User: An exposed phenylalanine, flanked by tyrosines, marks this site on small ribosomal subunit protein uS9 from Blochmanniella pennsylvanica.

Target: MNLNQYYGTGRRKTASARVFIKSGISNGRVIINKRTLDQYFPRNNTQSIIIRPLKITNLLDKLDIYITVKGGGISGQAGAICHGMTRALLQYDEKLRGVLRSVGLVTRDSREVERKKVGLRKARRRPQFSKR

Starting minibinder: HHLTPEERAALREYLAYLQKRLADARDVIAELEVAGANGELSPEDFARDMKFFLEIRSSVIGAIREVKRMLQ

Folding the sequences together gives this model.
């Protein structure tokens, strides 16, 4: 368990995203549904939503990221990706939680997520054995 | 060497997370293989993307085996 790989899922409305992250040797590549970020979301405002978690944490161009996204429209998909990216980054480094919360990417509580029964709390999914 | 009930429950949840991650990675690998066969990806993009996911698959399989060993 030492290849520096992280994974998060995100949802917004009917859109869902899977975000796979590798660190280490990286060219900052972001692929969405087999296309580059520019190809999949050509509009700059949509791209800004997706890369915002990376910019706030100073990780832009330091990670290789592969994303699959389904359902919803463009804004819903961008939101789902941003949500999944944020959750994957928290697995990468829990210390990022404060920075991500300060800009509204992580809520203080899990009101909607727990009400919808999307999954269990993340702390129970990551036992201390996964830390080095 | 004996797991507490809390530790065992946490490992089982982590195992479920790893199994979902593996299933999701396998789905992407299958999609890439189809796209490559249909000519929807350049040979360079196919090789690069496949390498990315094959490495994830291998790593997650190894992690699953480690967690299963800890649970037994």
């Amino acid at each position: 368990m030492n290849l520096n790989q992280y994974y998060g899922t995100g949802r917004r409305k009917t859109a869902s995203a899977r975000v796979f992250i590798k660190s280490g040797i990286s060219n900052g590549r972001v692929i969405i549904n087999k296309r580059t970020l520019d190809q999949y979301f050509p509009r700059n405002n949509t791209q800004s939503i997706i890369i915002r978690p990376l910019k706030i944490t100073n990780l832009l161009d330091k990670l290789d990221i592969y994303i699959t996204v389904k359902g919803g429209g463009i804004s819903g998909q961008a939101g789902a990706i941003c949500h999944g990216m944020t959750r994957a980054l928290l697995q990468y480094d829990e210390k990022l939680r404060g920075v991500l919360r300060s800009v509204g990417l992580v809520t203080r509580d899990s009101r909607e997520v727990e009400r919808k029964k999307v999954g269990l709390r993340k702390a129970r999914r990551r036992p201390q054995f996964s830390k080095r | 060497h004996h797991l507490t009930p809390e530790e065992r429950a946490a490992l089982r949840e982590y195992l479920a997370y790893l199994q979902k991650r593996l299933a999701d990675a396998r789905d992407v690998i299958a999609e890439l293989e189809v796209a490559g066969a249909n000519g929807e990806l350049s040979p360079e993009d196919f090789a690069r993307d496949m390498k990315f996911f094959l490495e994830i698959r291998s790593s997650v399989i190894g992690a699953i085996r480690e967690v299963k060993r800890m649970l037994q």

How do they meet?

Reply: Two binder helices cover the target's strands, with the binder's Val28, Phe52, Phe53 and Ile56 gathered around that phenylalanine, Phe20. All structures here are computer models, and the binding effects are calculated from them rather than measured.

User: Taking the best design so far as each candidate's parent, what does changing binder phenylalanine 53 to tryptophan do?

Reply: Phe53, on helix 2, rests against target Phe20 and Tyr66. Predicted affinity falls, so the parent stays. The candidate has no reliable placement, perhaps because the larger ring does not fit.

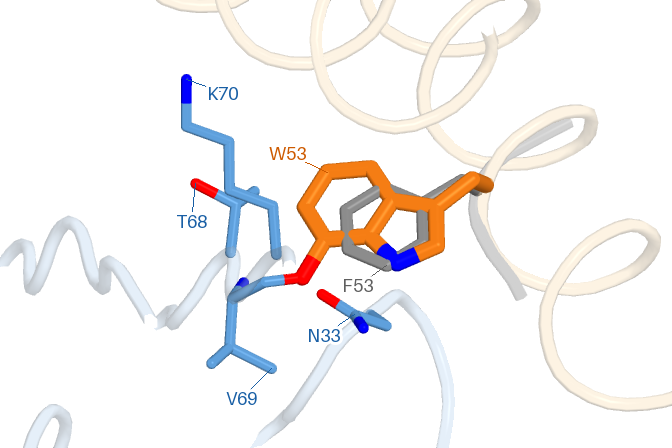
Phenylalanine 53 to tryptophan near target Asn33, Thr68 and Lys70, with the parent overlaid on the new pose, the old side chain gray, the new orange and target residues blue. Only one of the repeated predictions is pictured each time, with dashes for its possible hydrogen bonds; the description keeps to bonds found in a majority of the models.

User: And isoleucine 56 to leucine?

Reply: Ile56, on helix 2, touches target Gln5, Phe20 and Lys22. Predicted affinity is probably lower, and isoleucine stays. The pose is uncertain; where the side chain branches may matter here.

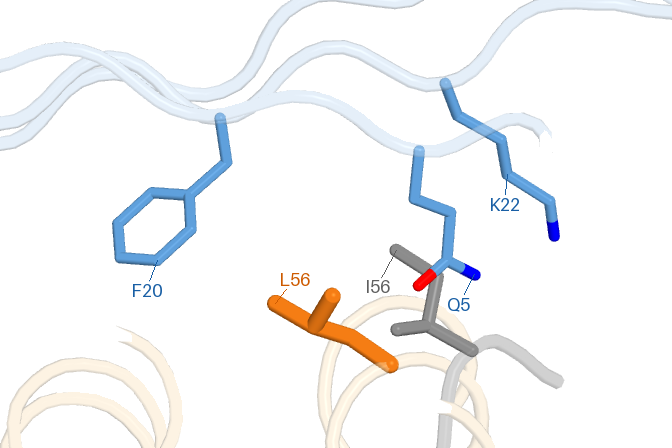
Isoleucine 56 to leucine beside target Gln5, Phe20 and Lys22.

User: What about arginine 48 to glutamate?

Reply: Arg48, on helix 2, lies against target Arg29, positive beside positive. The candidate is predicted to bind worse and is dropped. No dependable pose emerges, but arginine's packing may outweigh the repulsion.

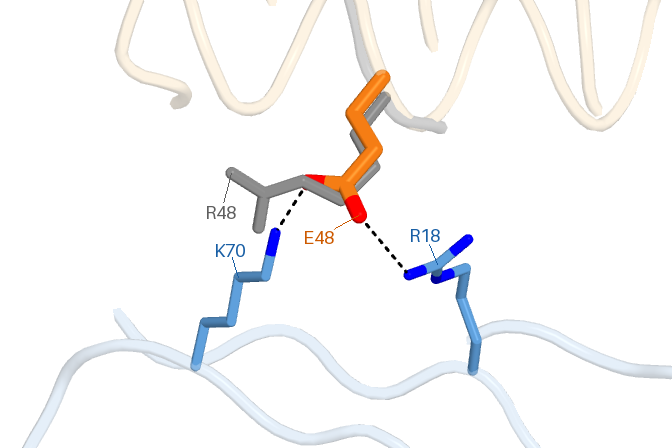
Arginine 48 to glutamate with target Arg18 and Lys70, the parent overlaid on the new pose.

User: Alanine 10 to glutamate, together with glutamate 66 to lysine?

Reply: Ala10, on helix 1, has no consistent target partner, and Glu66, on helix 2, grazes target Met1. Predicted affinity rises, and both substitutions enter the parent. The pose shifts, with Glu10 brushing target Leu120, Arg121 and Arg124, and Lys66 just reaching target Met1. Attraction to the arginines might help, but neither substitution can take the credit alone.

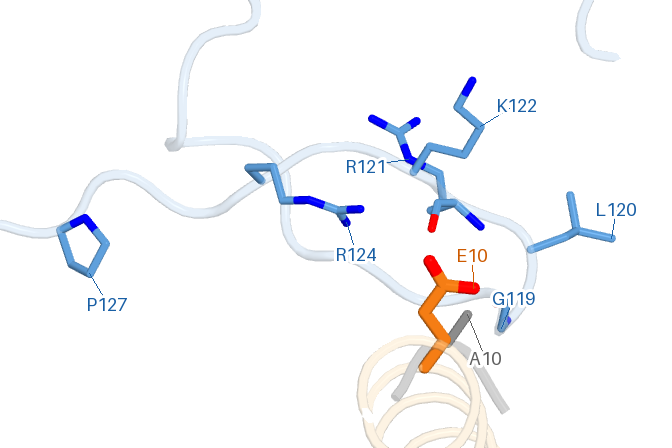
Alanine 10 to glutamate near target Leu120, Arg121 and Arg124.

User: How does aspartate 24 to glutamine fare?

Reply: Asp24, on helix 1, hydrogen-bonds to target Tyr7 and forms a salt bridge with target Arg18. Predicted affinity falls sharply, so aspartate remains. The binder has no convincing placement, plausibly because neutral glutamine cannot replace the charge pairing.

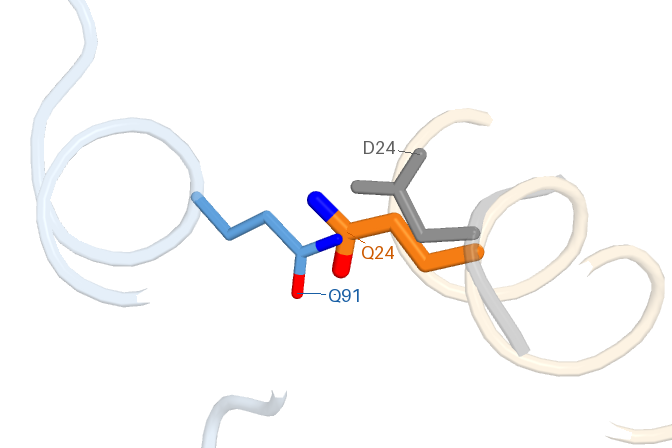
Aspartate 24 to glutamine with target Gln91, the parent overlaid on the new pose.

User: And aspartate 49 to valine?

Reply: Asp49, on helix 2, sits against target Tyr66 and hydrogen-bonds to it. Predicted affinity is far lower, and the parent stands. The pose is unresolved; valine's side chain cannot make that bond, which is a likely cost.

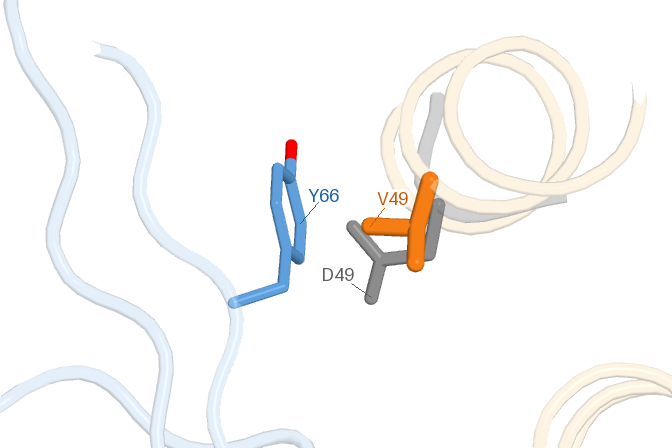
Aspartate 49 to valine beside target Tyr66.

User: What of alanine 35 to glutamate with arginine 48 to aspartate?

Reply: Ala35, on helix 1, touches target Lys34, while Arg48 adjoins target Arg29. This candidate is predicted to bind far worse, and neither substitution is kept. No trustworthy pose shows which is responsible, though the result again suggests that pairing opposite charges is not enough here.

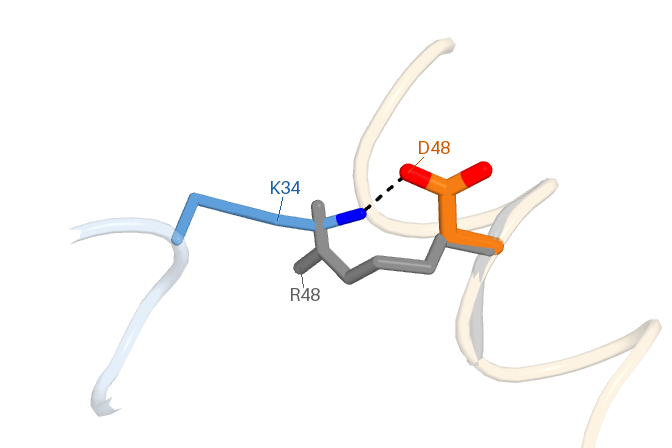
Arginine 48 to aspartate with target Lys34, the parent overlaid on the new pose.

User: Tyrosine 14 to glutamine?

Reply: Tyr14, on helix 1, makes no lasting target contact. Predicted affinity is higher, making this the parent. The binder shifts and Gln14 only skims target Met1, so the contacts do not explain the gain.

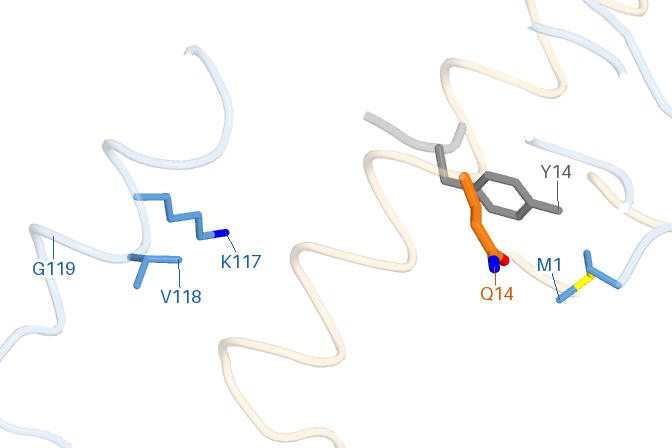
Tyrosine 14 to glutamine near target Met1, Lys117, Val118 and Gly119.

User: How about alanine 25 to tyrosine plus leucine 32 to proline?

Reply: Both sit on helix 1, where Ala25 grazes target Phe20 and Leu32 leans on target Lys34. Predicted affinity falls steeply, and the pair is discarded. The binder cannot be placed reliably. Proline may disrupt the helix, tyrosine may crowd the interface, or both.

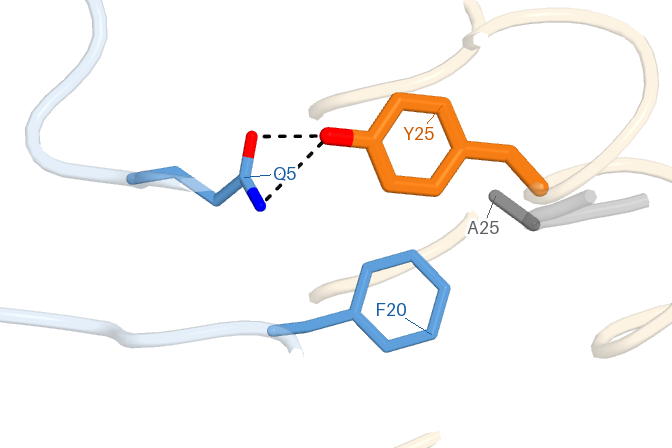
Alanine 25 to tyrosine near target Gln5 and Phe20.

User: What happens with aspartate 49 to tryptophan?

Reply: Asp49 still hydrogen-bonds to target Tyr66. The candidate is predicted to bind worse, so aspartate stays. Trp49 spreads over target Arg29, Ile31, Asp64, Ile65 and Tyr66, and the pose moves. Binder Glu10 gains a salt bridge with target Arg121, but binder Tyr17 loses its hydrogen bond to the target's Tyr7 backbone. The added contacts apparently cannot repay the lost hydrogen bonds.

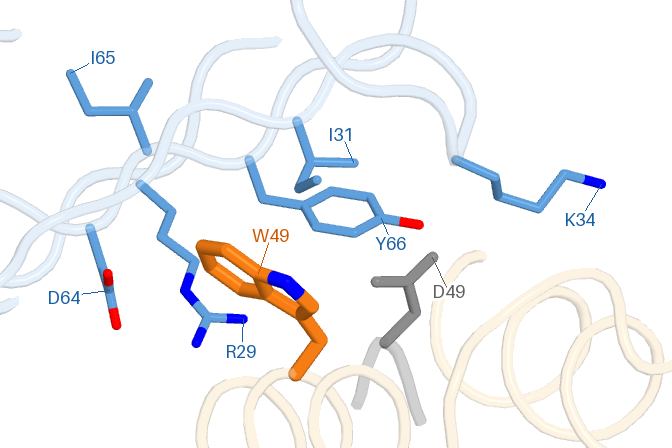
Aspartate 49 to tryptophan among target Arg29, Ile31, Asp64, Ile65 and Tyr66.

User: And arginine 21 to methionine?

Reply: Arg21, on helix 1, lies against target Gln5 and Tyr7. Predicted affinity rises greatly, and methionine joins the parent. Met21 contacts target Tyr7 and Phe20, and binder Ala25 also settles onto that phenylalanine. An uncharged, hydrophobic chain probably suits these aromatic rings better.

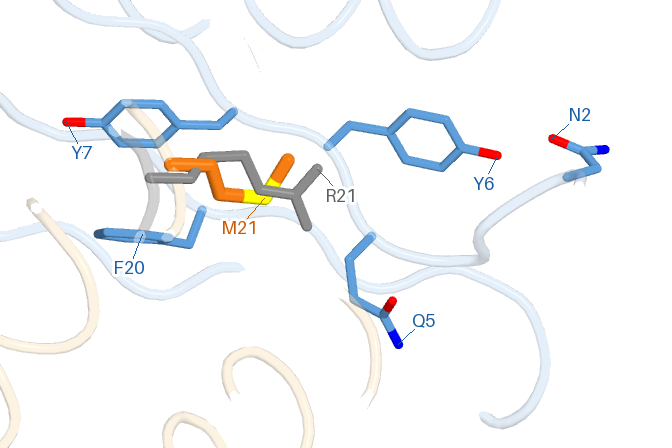
Arginine 21 to methionine beside target Gln5, Tyr7 and Phe20.

User: Methionine 21 to phenylalanine?

Reply: Met21 spans target Tyr7 and Phe20. Predicted affinity is about the same, and methionine stays. Phe21 keeps those partners and adds target Gln5 and Tyr6, but binder Ala25, Val28 and Leu32 lose some packing. Either hydrophobic residue seems to serve, with the ring trading some contacts for others.

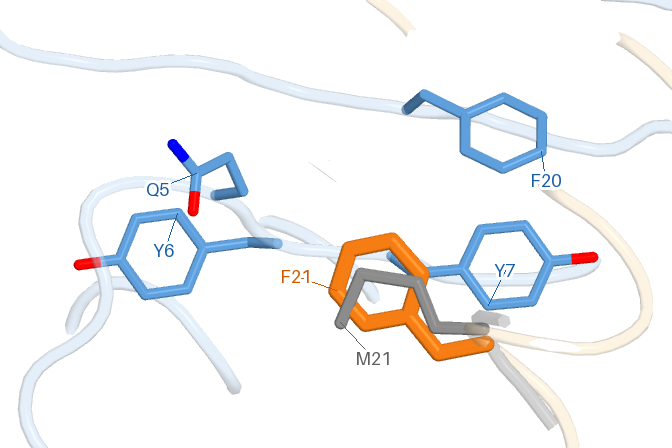
Methionine 21 to phenylalanine beside target Gln5, Tyr6, Tyr7 and Phe20.

User: What about glutamate 13 to aspartate with alanine 35 to aspartate?

Reply: On helix 1, Glu13 brushes target Arg115 and Ala35 meets target Lys34. Predicted affinity is lower, leaving the parent unchanged. Asp13 forms a salt bridge with target Arg132, and Asp35 with target Lys34, while binder Val28 leaves target Thr68. Aspartate's poor fit in helices might offset the bridges, but the substitutions cannot be judged separately.

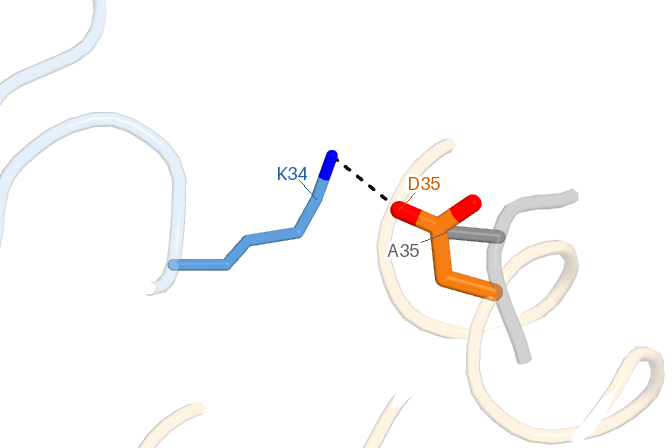
Alanine 35 to aspartate beside target Lys34.

User: Glutamine 14 to tyrosine, along with valine 34 to alanine?

Reply: Gln14 skims target Met1, and Val34, also on helix 1, has no regular target partner. Predicted affinity hardly changes, and neither is adopted. Tyr14 rests on target Pro127 and Phe129, Ala34 stays unengaged, and binder Ser59 loses its hydrogen bond to target Gln5. Gains and losses may cancel, and glutamine appears dispensable in this setting.

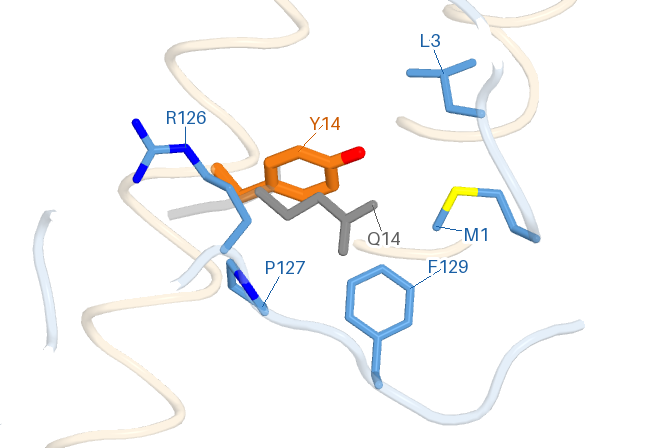
Glutamine 14 to tyrosine near target Met1, Pro127 and Phe129.

User: And lysine 66 to glutamate?

Reply: Binder Lys66, on helix 2, now has no persistent target contact. Predicted affinity stays roughly level, so lysine remains. Glu66 lies against target Met1, and binder Glu10 gains contact with target Gly119 and Leu120. The charge at binder position 66 seems to matter little in this parent.

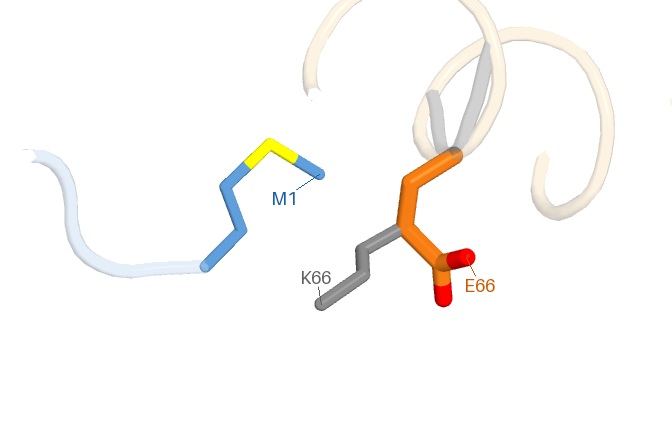
Lysine 66 to glutamate with target Met1, the parent overlaid on the new pose.

User: Which design is best overall?

Reply: It combines alanine 10 to glutamate, tyrosine 14 to glutamine, arginine 21 to methionine and glutamate 66 to lysine. Its interface is modelled with confidence, and it is predicted to bind far better than the start.

Final design: HHLTPEERAELREQLAYLQKMLADARDVIAELEVAGANGELSPEDFARDMKFFLEIRSSVIGAIRKVKRMLQ

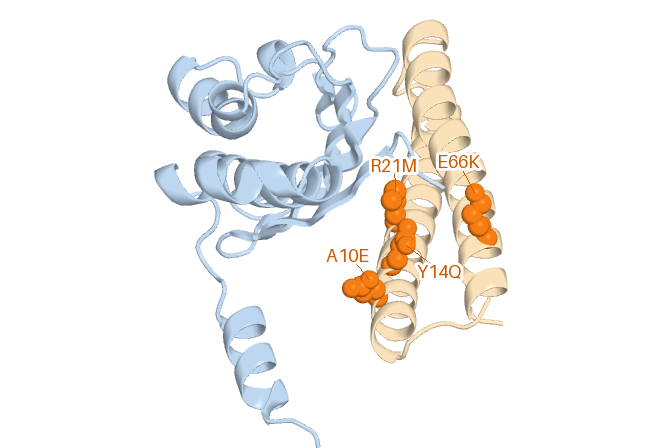
The final complex, target pale blue and binder pale orange, with side chains that differ from the start as orange spheres.

User: What does this target want from a binder?

Reply: The predictions favor hydrophobic cover over target Tyr7, Phe20 and Tyr66. On the binder, that means methionine or phenylalanine at 21, phenylalanine rather than tryptophan at 53, and probably isoleucine at 56. Binder Tyr17, Val28 and Phe52 share this surface, though no candidate tests them.

Around that patch, they favor binder Asp24 for its polar contacts near target Tyr7 and Arg18, Asp49 for its hydrogen bond to target Tyr66, and Arg48 over an acidic residue beside target Arg29. They argue against giving up those aspartates, adding acids merely because a positive target residue is close, or combining extra bulk at binder position 25 with proline at 32.